Client: The target is a DjlA N-terminal domain-containing co-chaperone protein from Caudoviricetes: MGLFGFGKKKVSQKVEQMRATAGKLESKDTVEAGIAVMVGVAFADKSCSDEEIEILENVIESDDTFAEWRSETQAMTNKWIAKFQKFHRGAMMDLEKEFNDLKGDPAGQKRALLCGIAVAEDDEGIGAEEKAFLEKVAGWAGIRLDTML

The starting minibinder is: DDDDDDAAEEFVEEIIEELLPPEEQPPFLRILRELRPKSGGKNGKPSPRLLRLILLYIIKYLFQKARNQ

Here is the predicted structure of the unmutated complex.
């Protein structure tokens, strides 16, 4: 029936969100913070499947599509994945330190949070664990997460 | 009814197909389809964490692509 045909609208909205998010990663400090928050969202439920991550990394490392764009951002991504895999609480402490280094750049802190929101939001919204993680990060920046949703 | 279990995977697949040109889709679709876990995804579903990592990699790819232009 036509009442529930809004799935294409949600996909289009998400696509626009993801394009806008990619355009907001513009400074070196914002890029690492954005990557770290996005990784933190992926690990918010604290469950860990080393098999899935290993397979994902193998595909990324072997595919020619990524060869030209393999860069310092991939090193940042690998670093933060390893941090969250090894010691989640320590990764959270490292992330807080990264956000404290950005206290002179409130716009950069917001952009990093928007990166996390883009990864956390699915067709049904943001899950409780992902939301709790984002609320903690927003709190370090002095931001109420609900003003950004 | 198990159709709802596939909704998140379909959402991500549709994002890939709408967002990226066809020539750039295969590695992301491969990750999504080949990482249906042998044991953890007995119903052939990717985990929520995998889906979020795919979105992360797409955003990073778009950013890196824009920088190289």
């Amino acid at each position: 029936m036509g009442l529930f045909g809004f799935g294409k609208k949600k996909v289009s909205q998400k696509v626009e969100q993801m394009r806008a998010t990619a355009g907001k990663l513009e400074s070196k400090d914002t890029v690492e913070a954005g990557i770290a928050v996005m990784v933190g969202v992926a690990f918010a439920d604290k469950s860990c499947s080393d098999e899935e991550i290993e397979i994902l990394e193998n595909v990324i490392e072997s595919d020619d599509t990524f060869a030209e764009w393999r860069s310092e951002t991939q090193a940042m991504t690998n670093k933060w994945i390893a941090k969250f895999q090894k010691f989640h609480r320590g990764a959270m402490m490292d992330l807080e330190k990264e956000f404290n280094d950005l206290k002179g750049d409130p716009a950069g802190q917001k952009r990093a949070l928007l990166c996390g929101i883009a990864v956390a939001e699915d067709d049904e919204g943001i899950g409780a664990e992902e939301k709790a993680f984002l609320e903690k990060v927003a709190g370090w920046a002095g931001i109420r997460l609900d003003t950004m949703l | 009814d198990d159709d709802d279990d596939d909704a998140a995977e379909e959402f991500v697949e549709e994002i890939i197909e709408e967002l990226l040109p066809p020539e750039e889709q295969p590695p992301f679709l491969r990750i999504l389809r080949e990482l249906r876990p042998k044991s953890g995804g007995k119903n052939g579903k990717p985990s929520p964490r995998l889906l979020r990592l795919i979105l992360l990699y797409i955003i990073k790819y778009l950013f890196q692509k824009a920088r190289n232009q």

Consultant: All structures and binding effects here come from computation, not experiment.

Client: What do P48R, R52K and K60A do to the binder?

Consultant: P48 has no steady contact, R52 salt-bridges target E130, and K60 hydrogen-bonds target Q74. The variant ranks about level with the start, which remains the reference. K52 keeps the bridge, and R48's new one to target D122 may offset the lost Q74 bond.

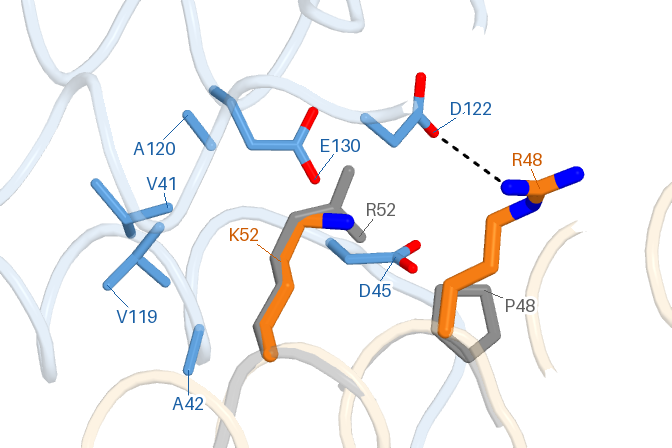
R52K and P48R near target E130 and D122, with old side chains gray, new ones orange and target residues blue. These views use one predicted model apiece and draw its polar contacts as dashes; the text goes by what most predictions agree on, which may be fewer bonds.

Client: And E14W, E18Q and P27Y?

Consultant: E14 and E18 touch target V11, E18 also bonds to target S12, and P27 meets target D63, T65 and F66. Binding is predicted to be severely impaired. W14 adds packing, but losing the S12 bond and D63 contact may matter more.

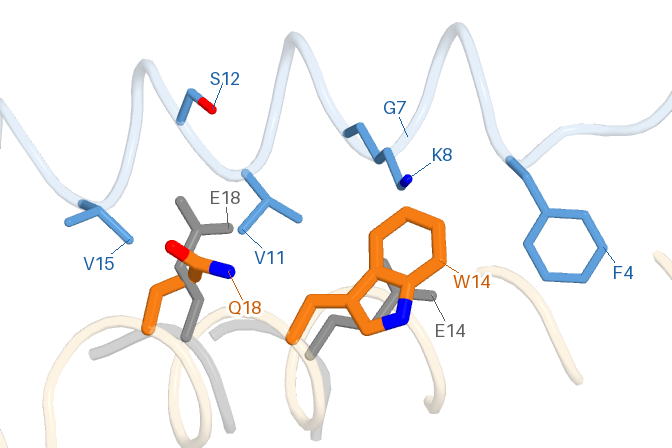
E18Q and E14W near target V11 and S12.

Client: What about R49L, L50K and I59W?

Consultant: R49 salt-bridges target D45 and bonds to nearby backbone, L50 touches target L56, and I59 sits by target M18 and M38. This ranks far worse. K50 gains a bridge to target E52, but leucine cannot make R49's polar contacts, and tryptophan may be too bulky.

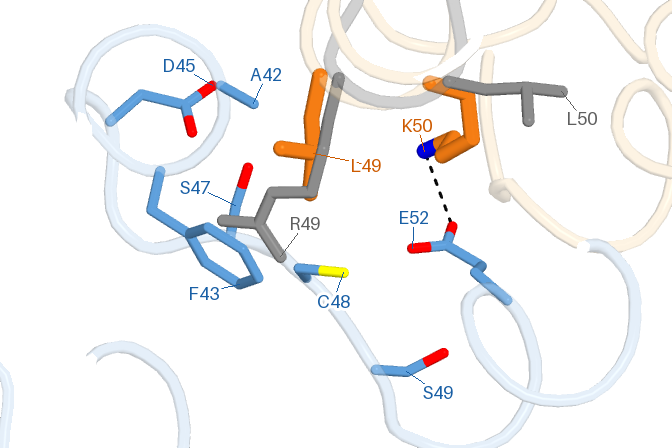
R49L and L50K near target D45 and E52.

Client: Y57W, I59L, L62N and F63L?

Consultant: Y57 bonds to target Q74, I59 and L62 touch target A22, and F63 meets target L25 and V31. Expect much reduced affinity. The Q74 bond and V31 contact vanish and polar N62 only grazes A22, so the cost may be shared.

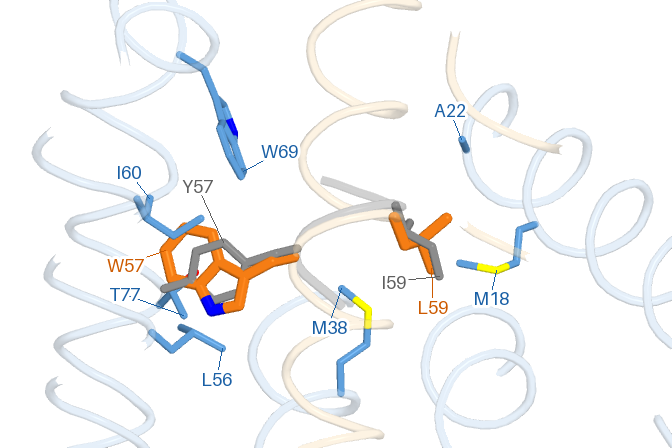
I59L and Y57W near target M38 and T77.

Client: How do R52M, L55S and L62P fare?

Consultant: R52 pairs with target E130, while L55 and L62 cover target M18 and A22. The trio ranks far worse, and no reliable complex emerges. Removing a charge, shrinking a hydrophobic residue and putting proline in a helix could each contribute.

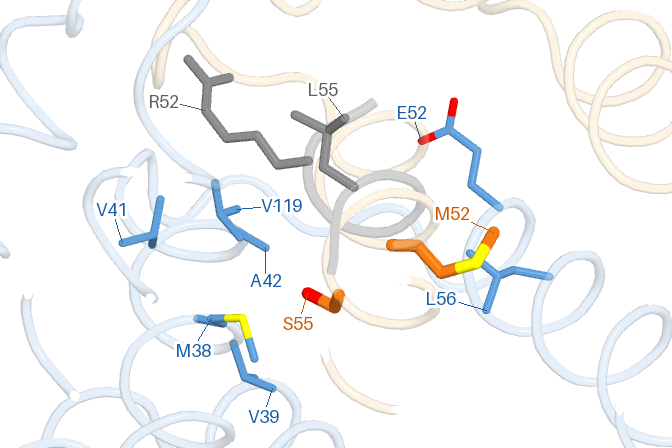
R52M and L55S overlaid on the earlier design's pose, near target A42 and V119.

Client: Take I54V with L56V.

Consultant: I54 has no lasting contact, and binder L56 rests on target M38 and V39. Predicted binding is essentially unchanged. V56 trades target V39 for V119, apparently an even exchange.

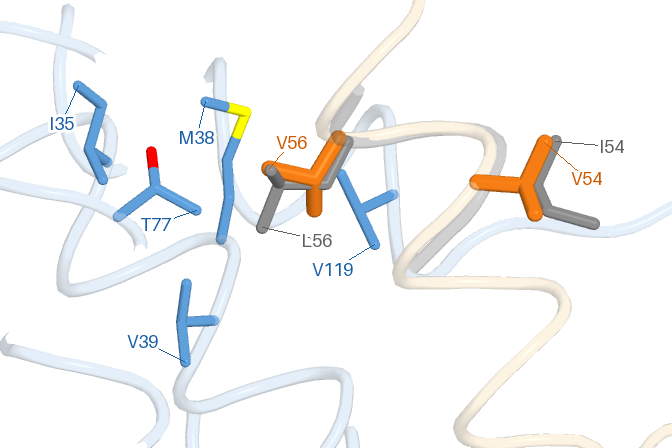
L56V and I54V near target M38, V39 and V119.

Client: And L56V with K60A?

Consultant: Binder L56 again starts against target M38 and V39, with K60 on target T73 and Q74. The pair is expected to enhance affinity and becomes the reference. V56 reaches target V119, while A60 touches target I35 and bonds to T73 through its backbone. Smaller side chains may seat helix 3 better, though neither mutation helped in its earlier combination.

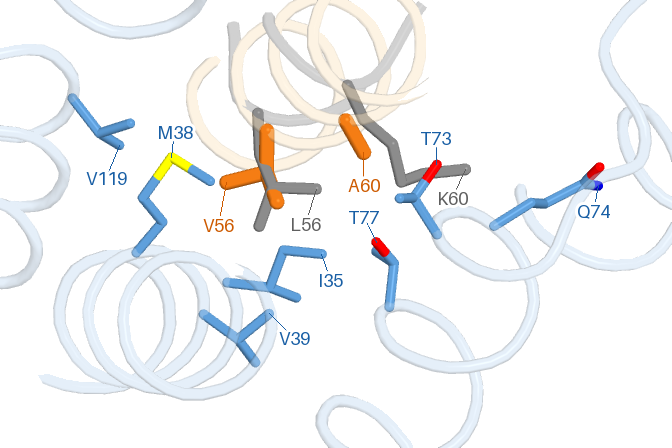
L56V and K60A near target I35, M38 and T73.

Client: What happens with L35F, S47G and R49M?

Consultant: L35 touches target I55 and L56, binder S47 bonds to target E52, and R49 now packs around target A42 and F43. The ranking hardly moves. G47 bonds to E52 through its backbone and M49 keeps most of the packing, which probably explains the tolerance.

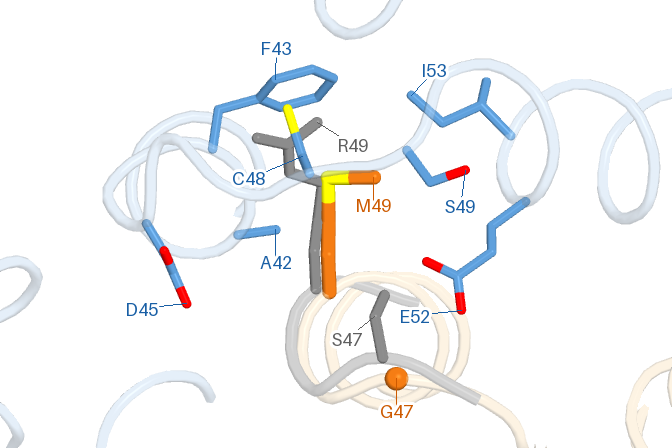
R49M and S47G near target F43 and E52.

Client: F11W, S47T, I59Q and A60L?

Consultant: F11 lies along target K10, V11 and K14, binder S47 bonds to target E52, I59 meets target M18 and M38, and A60 touches target I35. These are predicted to impair binding greatly. Q59 puts an amide between methionines, and L60 refills space that may suit a small residue.

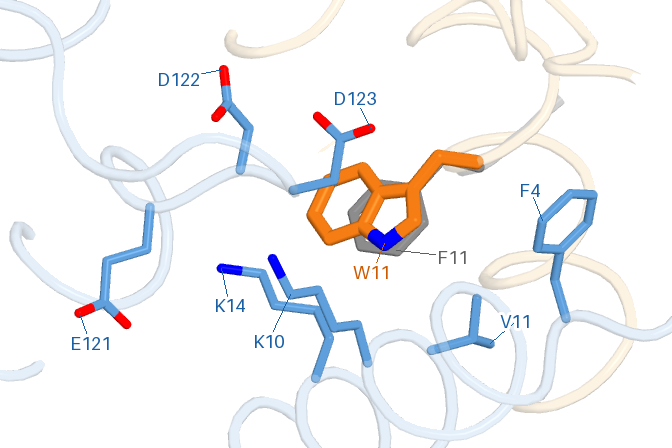
F11W near target V11, K14 and D122.

Client: Suppose we make I59L and Q64R.

Consultant: I59 touches target M18 and M38, and Q64 hydrogen-bonds target S71, E72 and T73. This ranks worse. L59 keeps both partners, but R64 swaps that network for a bond to target E68's backbone, the likelier cost.

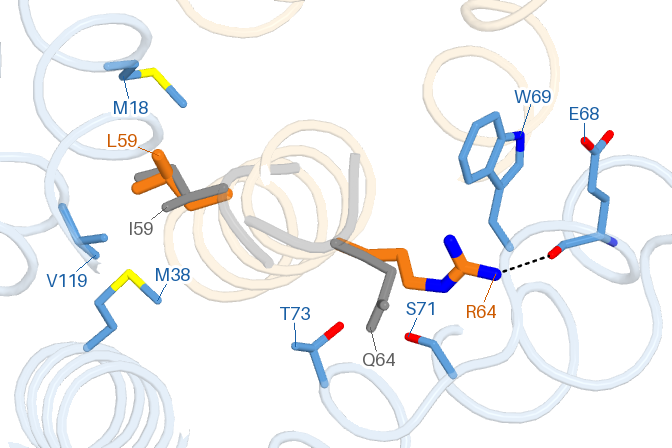
Q64R and I59L near target S71, T73 and M38.

Client: What of F11M, E14A, L19F and R52Y?

Consultant: F11 and E14 touch target V11, L19 meets target M18, and R52 bridges to target E130. Affinity is expected to fall sharply. Tyrosine cannot form that bridge, F19 loses M18, and binder E18 loses target S12, all plausible penalties.

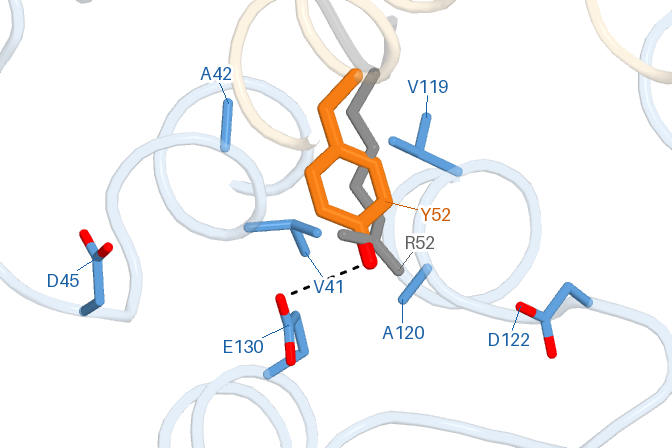
R52Y near target V119 and E130.

Client: Consider P26E, I31M, R52K and F63M.

Consultant: P26 has no steady partner, I31 touches target L56, I60 and F66, R52 pairs with target E130, and F63 lies among target A22, L25, I35 and M38. The set ranks better, making it the reference. M31 and M63 keep those partners, while K52 touches E130 without a bridge. Flexible methionines may fit more comfortably, but the contacts don't explain the gain.

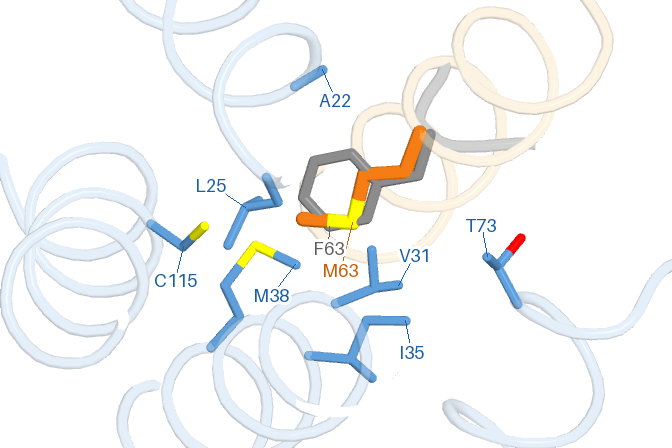
F63M near target A22, L25, I35 and M38.

Client: E14P, L50M and L53G?

Consultant: E14 touches target V11, L50 target E52, and L53 target A42, F43, L56 and I81. They are predicted to impair binding. M50 adds contacts, but G53 leaves its hydrophobic patch nearly bare, and both proline and glycine can destabilize helices.

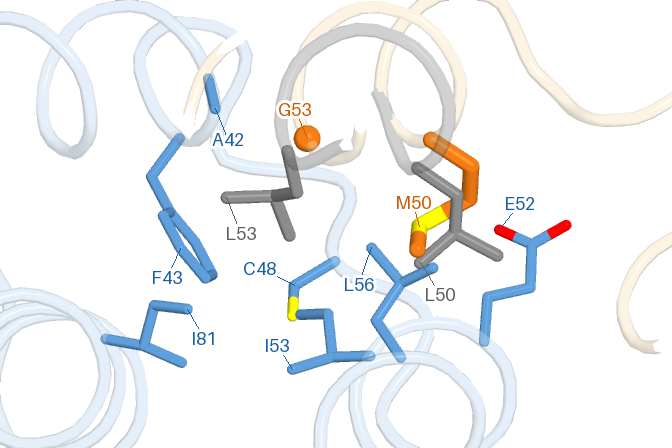
L50M and L53G near target F43, L56 and I81.

Client: How about F11L, I15E, L55F and Y61V?

Consultant: F11 and I15 touch target K14, I15 and L55 target M18, and Y61 target W69. The result ranks worse. L11 retains only target V11, while E15 and binder I58 lose M18, suggesting poorer hydrophobic coverage.

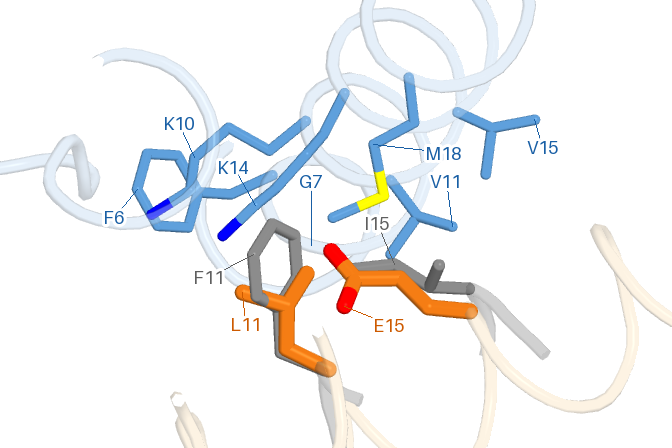
I15E and F11L near target V11, K14 and M18.

Client: And F11L, L19F, L53F and M63L?

Consultant: F11 meets target K10, V11 and K14, L19 target M18, L53 target L56, and M63 target I35 and M38. A large reduction in affinity is expected. L11 again keeps only V11, F53 loses L56, and L63 loses I35 and M38, so packing probably suffers in several places.

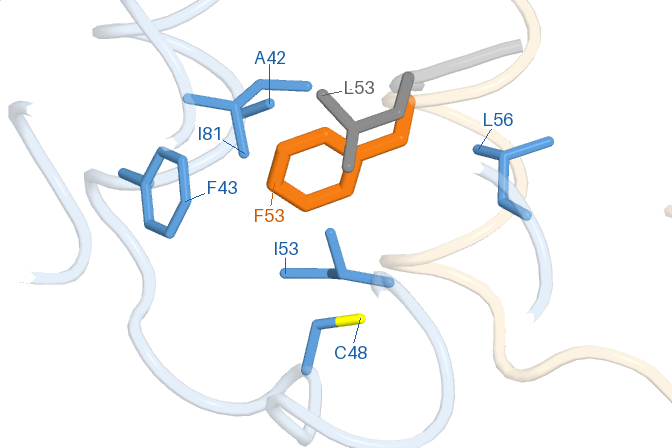
L53F near target F43, L56 and I81.

Client: Do A7S, I15T and E34S matter?

Consultant: A7 has no steady contact, I15 touches target K14 and M18, and E34 target V59. The design ranks much like the reference. T15 and S34 only brush the target, suggesting the original contacts contribute little.

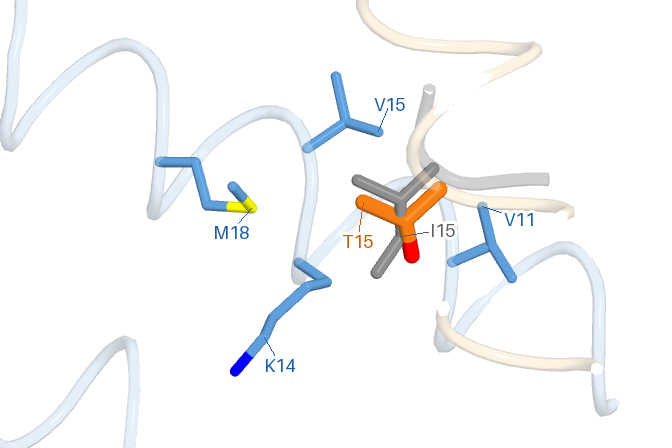
I15T near target K14 and M18.

Client: What about G40E, L50A and I59M?

Consultant: G40 lacks a steady partner, L50 touches target E52, and I59 target M18 and M38. They are predicted to improve binding and are kept. M59 also reaches target T21, A22 and C115, while A50 retains E52. E40 sits near like-charged target E51, so methionine's reach is the more plausible benefit, though it isn't tested alone.

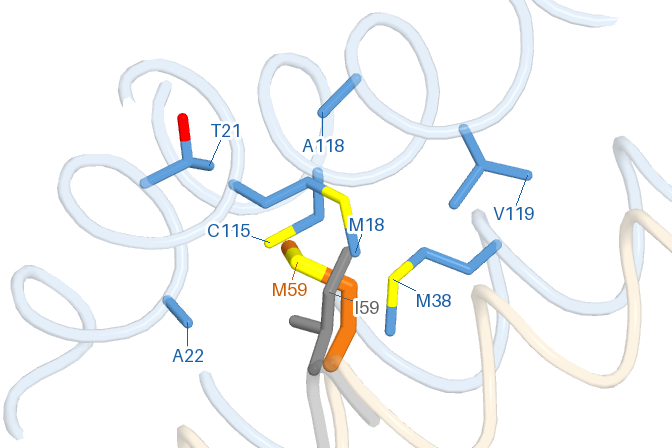
I59M near target M18, T21, A22, M38 and C115.

Client: Which design is best overall?

Consultant: That one, which ranks far better than the start and carries P26E, I31M, G40E, L50A, R52K, L56V, I59M, K60A and F63M: DDDDDDAAEEFVEEIIEELLPPEEQEPFLRMLRELRPKSEGKNGKPSPRALKLILVYIMAYLMQKARNQ

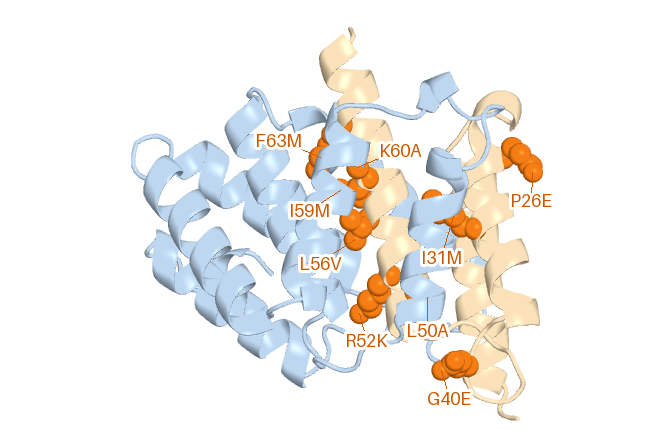
The final complex, target pale blue and binder pale orange, with side chains changed from the start as orange spheres.

Client: So what does this target want?

Consultant: The predictions favor a mainly hydrophobic helix 3: leucine at binder 53, small residues at 56 and 60 together, and flexible methionines at 59 and 63 against target A22, M38 and C115. Alongside it, they favor F11 and L19 on the target's V11 to R19 stretch, and M31 on target L56 and I60. The preferred polar residues are E18 for target S12, a positive charge at 52 near target E130, and Q64 for target S71 to T73.

Combinations with proline or glycine inside these helices, an uncharged 52, tryptophan or glutamine at 59, or a replacement for F11 all rank worse. Because mutations come in groups, those cautions remain inferences.